# Antibody Fv variants against phosphoribosyl-AMP cyclohydrolase

The target was phosphoribosyl-AMP cyclohydrolase from *Methanothrix thermoacetophila*: MMSMVEIPEGKLIPAIAQDWKTGEVLMLAYINSIALSKTLETGVAHYWSRSRGKLWRKGESSGNEQIVKEILVDCDEDAILLKVEQKGGACHTGYRSCFYRTLDGRIVGKRIFDPDEVYKR

The starting Fv, numbered sequentially along its heavy (H:) and light (L:) chains, was: VH: QVQLVQSGAEVKKPGASVKVSCKASGYSLDNSYIHWVRQAPGQGLEWMGRIFPDFNEIKYAPRLQDRVTMTRDTSTSTVYMELSSLRSEDTAVYYCARRYFSDSPSERYGMYWGQGTTVTVSS VL: DVVMTQSPLSLPVTLGQPASISCKSSQSVVNVLGDNVLNWFQQRPGQSPRRLIYKGSNRASGVPDRFSGSGSGTDFTLKISRVEAEDVGVYYCMQMLQTPSTFGQGTRLEIK

The predicted pose of the binder on its target:
Amino acid sequence: MMSMVEIPEGKLIPAIAQDWKTGEVLMLAYINSIALSKTLETGVAHYWSRSRGKLWRKGESSGNEQIVKEILVDCDEDAILLKVEQKGGACHTGYRSCFYRTLDGRIVGKRIFDPDEVYKR
Amino acid sequence: QVQLVQSGAEVKKPGASVKVSCKASGYSLDNSYIHWVRQAPGQGLEWMGRIFPDFNEIKYAPRLQDRVTMTRDTSTSTVYMELSSLRSEDTAVYYCARRYFSDSPSERYGMYWGQGTTVTVSS
Amino acid sequence: DVVMTQSPLSLPVTLGQPASISCKSSQSVVNVLGDNVLNWFQQRPGQSPRRLIYKGSNRASGVPDRFSGSGSGTDFTLKISRVEAEDVGVYYCMQMLQTPSTFGQGTRLEIK
């Protein structure tokens, strides 16, 4: 059995979620060993909120969970790629992907749900 | 060192309810499953359910789901298990067990049990 | 439900001799990442259970190295290389992959 790559104590690394079938990049968030352990144990993506200093489960409010199909590490082992089955949309703004607009602000994604109906302000 | 302290023994009549508490003394319940497991006299262990208090994420054993309710009070680092419509076969020791997700390699897979609460159901 | 079957259910052993306990699951307990979601617990007389082994083969913190777990998929074994008097108790395997989580029937270890 190969040794599993582990995130060092106290370290937070980028985690990219990618649609497991289409290859669409859905979002970028951050993960530490706590969030990774919970993800591995449940099969559902968990992340670490830098601003709140807390674990959060993707889809906790919306039901738009990310079922993990595969986890890859980058060549330097300092970033993680989650291949996920994305329920609904990954973005709190109502889009399938959080990468729904160009750098100059043009919308290129399609809104797939109304965030005002799913999230409370 | 994490300690789980459970409420004291209870004697109940059939048809009543019992509510057992499980407190993480001196620590928060963050990043932890709390499992409830019971053991009838002379019998093995039976999983009743679990709660992840951070998200109020609860799973019940299907055989008990109509009678068991698990709740949390994050301000006191306490979870509760309530079992209703008690029967004599519910006589058991009820345990809570904490599965703690830790950033530390030595504690990453920690699991700790409370002392148990004896519930006796007799007429 | 995933049924966990232990054998033997009663295990008398001589002090200093090895002991072996089998646990078989009715379904694979391997998650999508290849981990065996299988625990072993020890319950000494009059005490709460304590975890000995997680993920099928990893010793929990503070567990003596005479305890070892092996196996994968559906077949698991707990071994004690040299039984000591303090090892008397009941041993349970438990899968935590599928809901409900389920325990084996328990194996009572006694000193001859």
């Amino acid at each position: 059995m190969m040794s599993m790559v582990e995130i060092p104590e106290g370290k937070l690394i980028p985690a990219i979620a990618q649609d497991w079938k289409t290859g669409e990049v859905l979002m970028l968030a951050y993960i530490n060993s706590i969030a990774l352990s919970k993800t591995l144990e449940t099969g559902v993506a968990h992340y670490w909120s830098r601003s709140r200093g807390k674990l959060w489960r993707k889809g906790e409010s919306s039901g738009n969970e990310q079922i993990v199909k595969e986890i890859l590490v980058d060549c330097d082992e300092d970033a993680i790629l989650l291949k996920v089955e994305q329920k609904g949309g990954a973005c709190h703004t109502g889009y399938r992907s959080c990468f729904y607009r160009t750098l100059d602000g043009r919308i290129v994604g399609k809104r797939i749900f109304d965030p005002d109906e799913v999230y409370k302000r | 060192q994490v300690q789980l302290v459970q409420s004291g023994a209870e004697v109940k009549k059939p048809g009543a309810s019992v509510k057992v508490s499980c407190k993480a003394s001196g620590y928060s319940l963050d990043n932890s499953y709390i499992h409830w497991v019971r053991q009838a006299p002379g019998q093995g262990l039976e999983w009743m359910g679990r709660i992840f208090p951070d998200f109020n994420e609860i799973k019940y054993a299907p055989r008990l789901q109509d009678r068991v309710t698990m709740t949390r009070d994050t301000s006191t680092s306490t979870v509760y298990m309530e079992l209703s419509s008690l029967r004599s076969e519910d006589t058991a020791v009820y345990y809570c067990a904490r599965r703690y997700f830790s950033d530390s390699p030595s504690e990453r897979y920690g699991m700790y049990w409370g002392q148990g609460t004896t519930v006796t159901v007799s007429s | 439900d995933v049924v966990m079957t232990q054998s033997p259910l009663s295990l008398p052993v001589t002090l200093g001799q090895p002991a072996s306990i089998s646990c078989k699951s009715s379904q694979s307990v391997v998650n999508v990442l290849g981990d065996n979601v299988l625990n072993w617990f020890q319950q000494r007389p009059g005490q709460s259970p304590r975890r000995l082994i997680y993920k099928g083969s990893n010793r929990a913190s503070g567990v003596p190295d005479r305890f070892s777990g092996s196996g994968s998929g559906t077949d698991f074994t707990l071994k004690i290389s040299r039984v000591e008097a303090e090892d008397v108790g009941v041993y349970y395997c438990m899968q935590m992959l599928q809901t409900p989580s389920t325990f084996g029937q328990g194996t009572r270890l006694e000193i001859k």

All structures and effects on binding were computed rather than measured, and are at best plausible estimates.

## Step 1: H:p.Phe55Tyr, H:p.Arg99Leu, H:p.Asp103Arg and L:p.Leu33Phe

Four residues were replaced together. On the target, H:Phe55 had packed against His46, Leu55, Trp56, Arg57 and Glu60, H:Arg99 had formed a salt bridge with Glu41, and L:Leu33 had touched Leu40 and Ile71. H:Asp103 had contacted target Glu9 and Ile34 and hydrogen-bonded to Ser33 and the Gly10 backbone.

The variant ranked far lower than the parent sequence and could not be placed reliably. Losing a salt bridge and reversing a charge may both have hurt, but no mutation could be singled out.

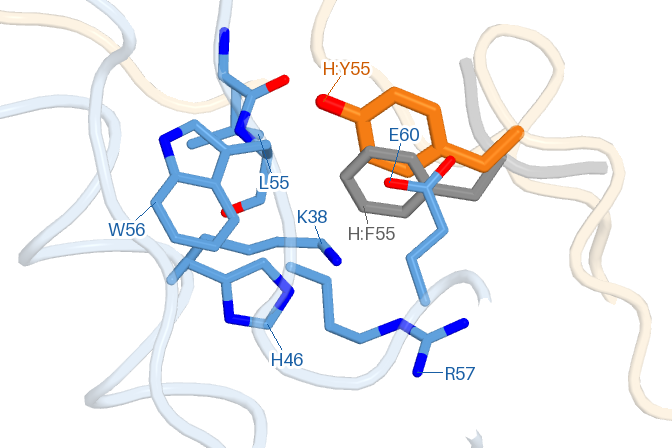
H:p.Phe55Tyr is overlaid on the parent pose, with the old side chain gray, the new one orange, and target residues including His46 and Trp56 blue. Each close-up shows one of several predicted models, with close polar atoms joined by dashes; the text follows the consensus of the predictions, so the two can differ.

## Step 2: H:p.Phe55His

Histidine replaced H:Phe55, the CDR-H2 ring lying against the target's strands around His46 and Trp56. The result was a poorer predicted binder, with an uncertain pose. The smaller, more polar ring probably covered this surface less well.

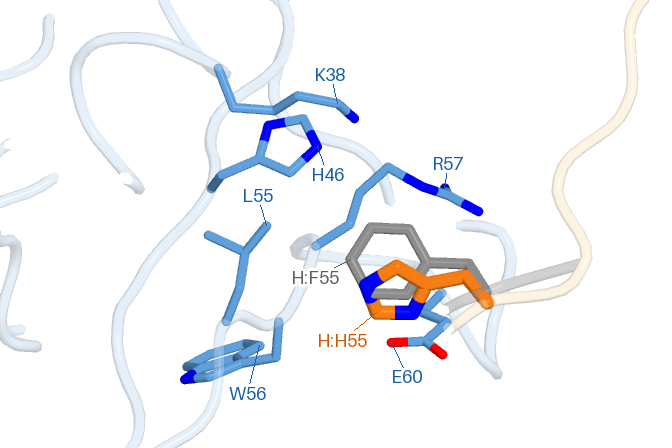
H:p.Phe55His is overlaid on the parent pose beside target His46, Leu55 and Trp56.

## Step 3: H:p.Arg108Pro

H:Arg108 in CDR-H3, previously salt-bridged to target Glu6, became proline. This was predicted to diminish binding sharply, and no dependable complex emerged. Proline removed the charge and restricted the loop's backbone, either of which could have been responsible.

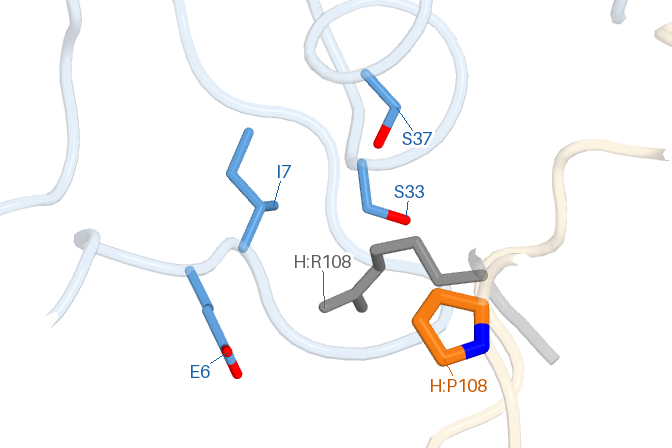
H:p.Arg108Pro is shown with target Glu6, Ile7, Ser33 and Ser37.

## Step 4: H:p.Asn31Thr and H:p.Phe55Pro

Threonine replaced H:Asn31, which had rested on target Ile34, while proline replaced H:Phe55 against the target's strands. The pair ranked far below the parent sequence and left the pose unresolved. Loss of the aromatic ring was a plausible cause, although the threonine's share remained unknown.

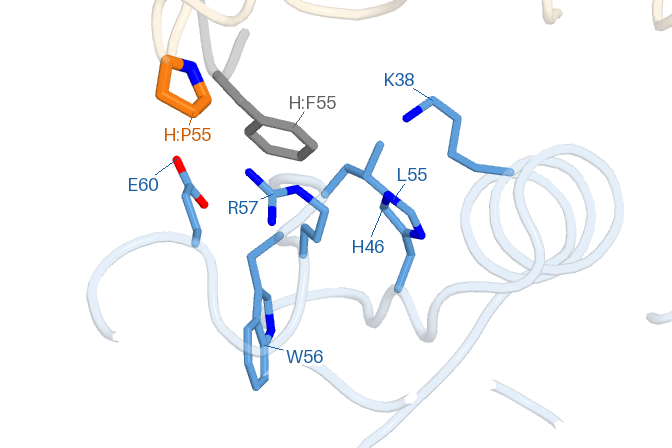
H:p.Phe55Pro is superimposed on the parent pose near target His46, Trp56 and Arg57.

## Step 5: H:p.Arg99Asn, H:p.Ser102Arg, H:p.Asp103Glu and H:p.Arg108Leu

These mutations all fell in CDR-H3. H:Arg99 and H:Arg108 had paired with target Glu41 and Glu6, respectively. H:Ser102 had grazed target Ser33 and Ile34, which H:Asp103 contacted along with Glu9 and Gly10.

A much poorer predicted binder resulted, without a trustworthy pose. Removing two salt bridges may have contributed, as may crowding by the longer side chains. The starting Fv remained the parent sequence.

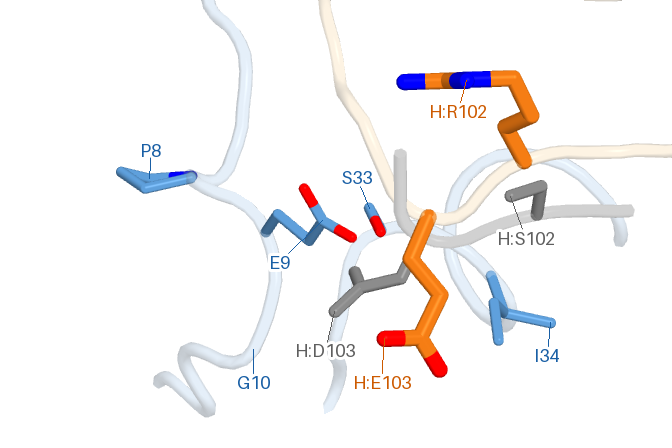
H:p.Asp103Glu and H:p.Ser102Arg appear with target Glu9, Gly10, Ser33 and Ile34.

## Step 6: L:p.Asp35Val

Valine replaced L:Asp35, a CDR-L1 residue that had only brushed target Met4. The mutation was predicted to boost binding and was carried forward.

L:Val35 packed against Leu40 in the target helix. Elsewhere, L:Leu33 gained contacts with target Val68 and Glu70, and H:Tyr33 gained a hydrogen bond to target Lys38. Valine probably suited this nonpolar patch better than a carboxylate, which is costly to remove from water.

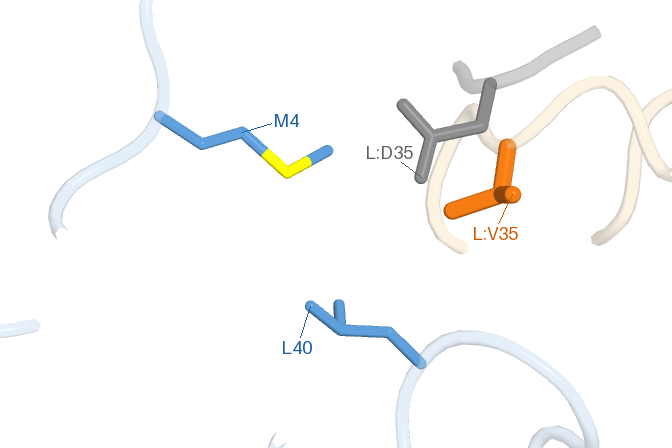
L:p.Asp35Val is shown beside target Met4 and Leu40.

## Step 7: H:p.Glu57Asp, H:p.Phe101Ile, L:p.Asn31Leu and L:p.Val37Leu

Each chain received two mutations. H:Glu57 had formed salt bridges with target Lys38 and Arg57, and H:Phe101 had covered target Ser37, Lys38 and Glu41. L:Asn31 had hydrogen-bonded to the target's Leu40 backbone, while L:Val37 had scarcely reached Glu41. The combination ranked higher and became the parent sequence.

H:Ile101 kept the helix contacts and added target Ile34, and both new leucines lay against target Glu41. H:Tyr100 and H:Ser102 also settled on Ile34, the serine hydrogen-bonding to target Ser33. However, H:Asp57 lacked the salt bridges, H:Tyr33 lost its packing against target Lys38, and H:Asp103 lost its contacts with target Glu9 and Gly10. Better packing along the helix apparently outweighed these losses.

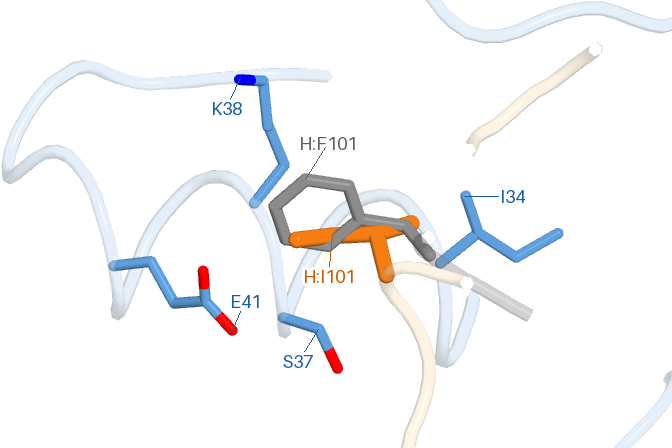
H:p.Phe101Ile is shown with target Ile34, Ser37, Lys38 and Glu41.

## Step 8: H:p.Phe55Asp

Aspartate replaced H:Phe55, which still contacted target His46, Leu55, Trp56, Arg57 and Glu60. The variant ranked far lower, and its placement was uncertain. Aspartate presumably sacrificed the ring's broad contact while bringing negative charge near target Glu60.

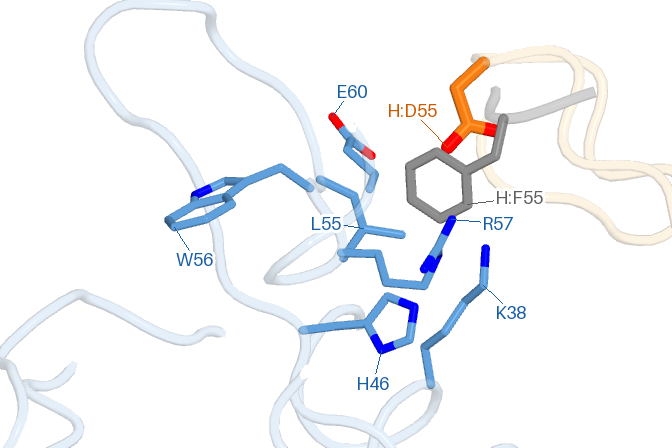
H:p.Phe55Asp appears with target His46, Trp56, Arg57 and Glu60.

## Step 9: H:p.Tyr33Trp

H:Tyr33 in CDR-H1, a hydrogen-bond partner of target Lys38, became tryptophan. This made a far poorer predicted binder, with no reliable pose. The indole lacked tyrosine's hydroxyl and may have been too bulky beside the helix.

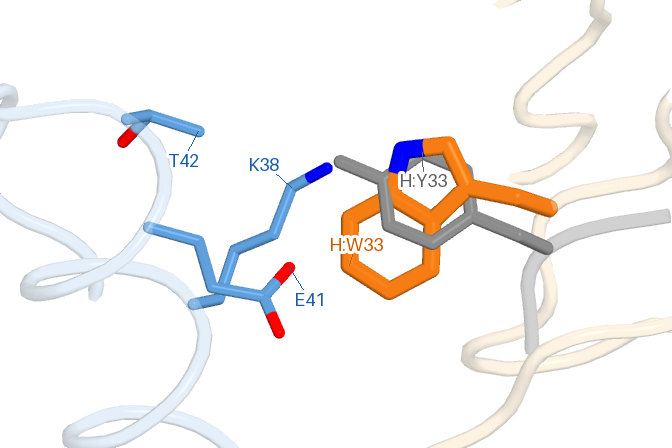
H:p.Tyr33Trp is shown with target Lys38, Glu41 and Thr42.

## Step 10: L:p.Gly34Arg

Arginine replaced L:Gly34, which had made no consistent target contact. Binding was predicted to diminish greatly, and the pose became uncertain. Contacts did not explain this, though CDR-L1 may have needed a backbone shape that favors glycine.

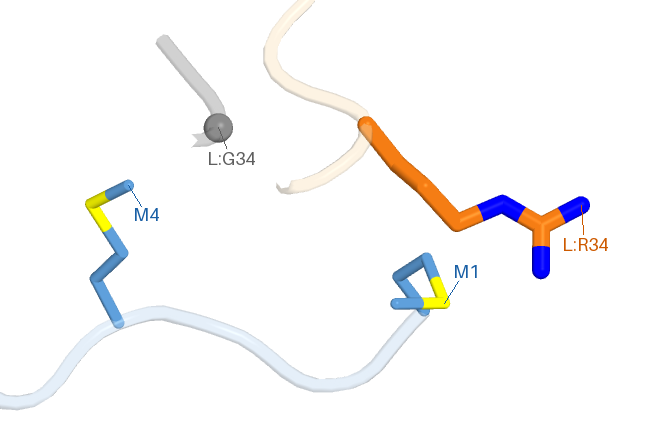
L:p.Gly34Arg is overlaid on the parent pose with target Met1 and Met4.

## Step 11: H:p.Phe52Tyr and H:p.Phe55Asp

Both CDR-H2 phenylalanines were mutated. H:Phe52 had leaned on target Lys38 and Leu55, and H:Phe55 on the adjoining strands. The variant ranked far below the parent sequence and gave no convincing complex. Because H:p.Phe55Asp alone had caused a large drop, little could be inferred about the tyrosine.

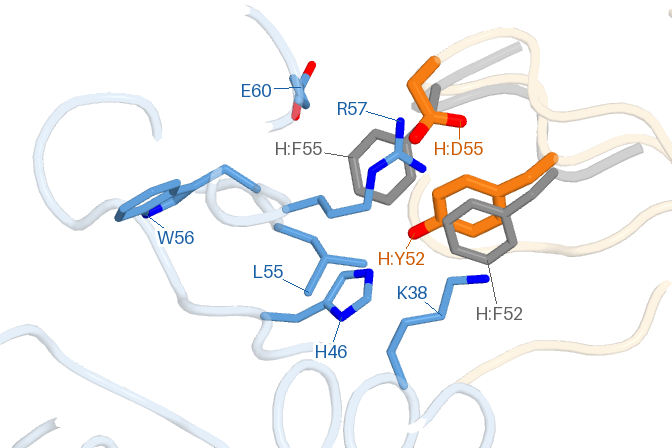
H:p.Phe55Asp and H:p.Phe52Tyr are superimposed on the parent pose near target Lys38, Leu55 and Arg57.

## Step 12: H:p.Asn31Trp

Tryptophan replaced H:Asn31, the CDR-H1 contact with target Ile34. The mutation was predicted to diminish binding severely, leaving no contacts that could be assigned with confidence. Despite its hydrophobic neighbor, this position may have lacked room for an indole.

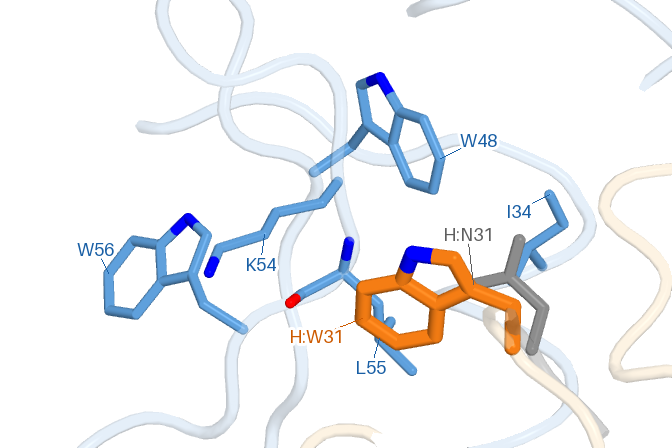
H:p.Asn31Trp is overlaid on the parent pose near target Ile34, Trp48 and Leu55.

## Step 13: H:p.Phe55Tyr

This time the only change was a hydroxyl added to H:Phe55, the ring against the target's strands. The variant ranked lower than the parent sequence. H:Tyr55 hydrogen-bonded to target His46 and still touched Arg57, but no longer packed against Leu55, Trp56 or Glu60. The new bond apparently did not repay the lost packing.

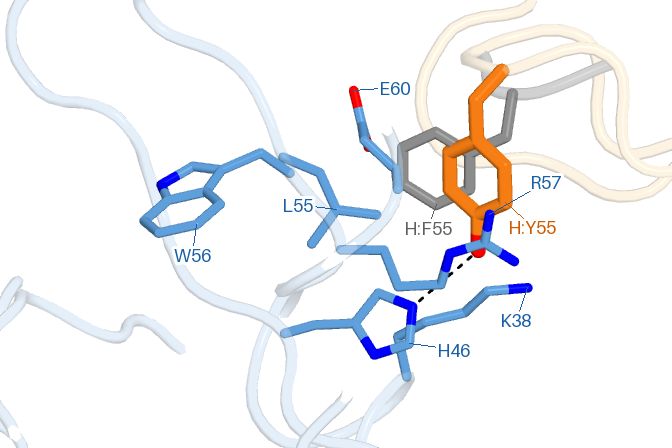
H:p.Phe55Tyr is shown with target His46, Leu55, Trp56, Arg57 and Glu60.

## Step 14: H:p.Asp57Glu and L:p.Leu31Asn

Two mutations from step 7 were reversed. H:Asp57 had made only glancing contact with target Arg57, and L:Leu31 had rested on target Glu41. The variant was a better predicted binder and became the parent sequence.

H:Glu57 regained salt bridges with target Lys38 and Arg57, probably through the reach of its extra methylene. L:Asn31 hydrogen-bonded to the target backbone at Leu40 and Glu41, which a leucine side chain cannot do. Their contributions were not separated.

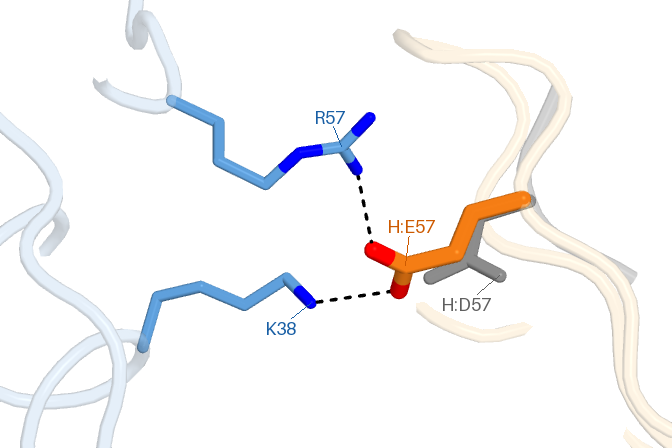
H:p.Asp57Glu is shown with target Lys38 and Arg57.

## Step 15: H:p.Phe52Ile, H:p.Tyr100Met, H:p.Ser102Asn and H:p.Ser104Lys

Four heavy-chain contacts were altered. H:Phe52 had touched target Lys38 and Leu55, H:Tyr100 and H:Ser102 had lain against target Ile34, and H:Ser104 had hydrogen-bonded to target Glu9.

The variant ranked far lower and had no well-defined pose. Losing two rings or crowding the serine sites could have been responsible, despite the possible attraction between lysine and target Glu9.

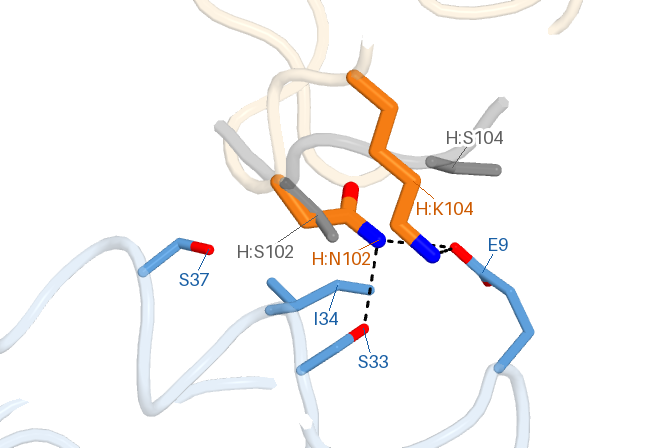
H:p.Ser102Asn and H:p.Ser104Lys appear with target Glu9, Ser33, Ile34 and Ser37.

## The final design and what the predictions favored

The best design was that of step 14: VH: QVQLVQSGAEVKKPGASVKVSCKASGYSLDNSYIHWVRQAPGQGLEWMGRIFPDFNEIKYAPRLQDRVTMTRDTSTSTVYMELSSLRSEDTAVYYCARRYISDSPSERYGMYWGQGTTVTVSS VL: DVVMTQSPLSLPVTLGQPASISCKSSQSVVNVLGVNLLNWFQQRPGQSPRRLIYKGSNRASGVPDRFSGSGSGTDFTLKISRVEAEDVGVYYCMQMLQTPSTFGQGTRLEIK

It carried H:p.Phe101Ile, L:p.Asp35Val and L:p.Val37Leu, ranked far higher than the start, and had a confidently predicted interface. Of these mutations, only L:p.Asp35Val was tested alone.

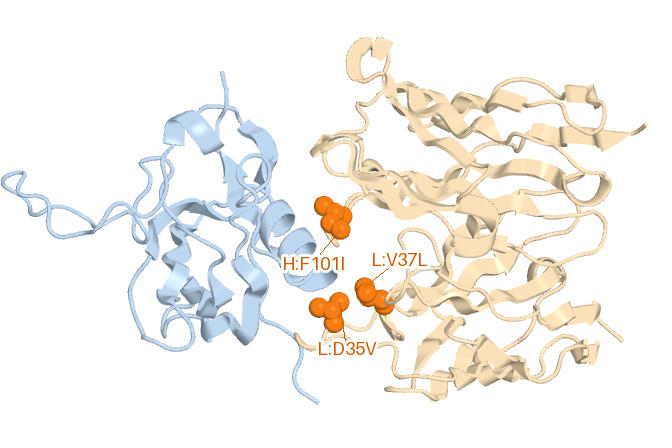
The final complex is shown with the target pale blue, the binder pale orange, and side chains differing from the start as orange spheres.

The predictions favored aliphatic side chains along the target helix: H:Ile101 against Ile34, Ser37 and Lys38, L:Leu33 and L:Val35 against Leu40, and L:Leu37 against Glu41. H:Asn31, H:Tyr100 and H:Ser102 also surrounded target Ile34. H:Phe52 and H:Phe55 met the target's strands, and every variant that replaced H:Phe55 ranked lower.

The favored polar groups complemented the target and could reach it: H:Glu57 for Lys38 and Arg57, H:Arg99 for Glu41, H:Tyr33 for Lys38, H:Ser104 for Glu9, and L:Asn31 for the helix backbone. The predictions argued against polar replacements for H:Phe55, aspartate in place of L:Val35, tryptophan at H:Asn31 or H:Tyr33, proline at H:Arg108, and arginine at L:Gly34.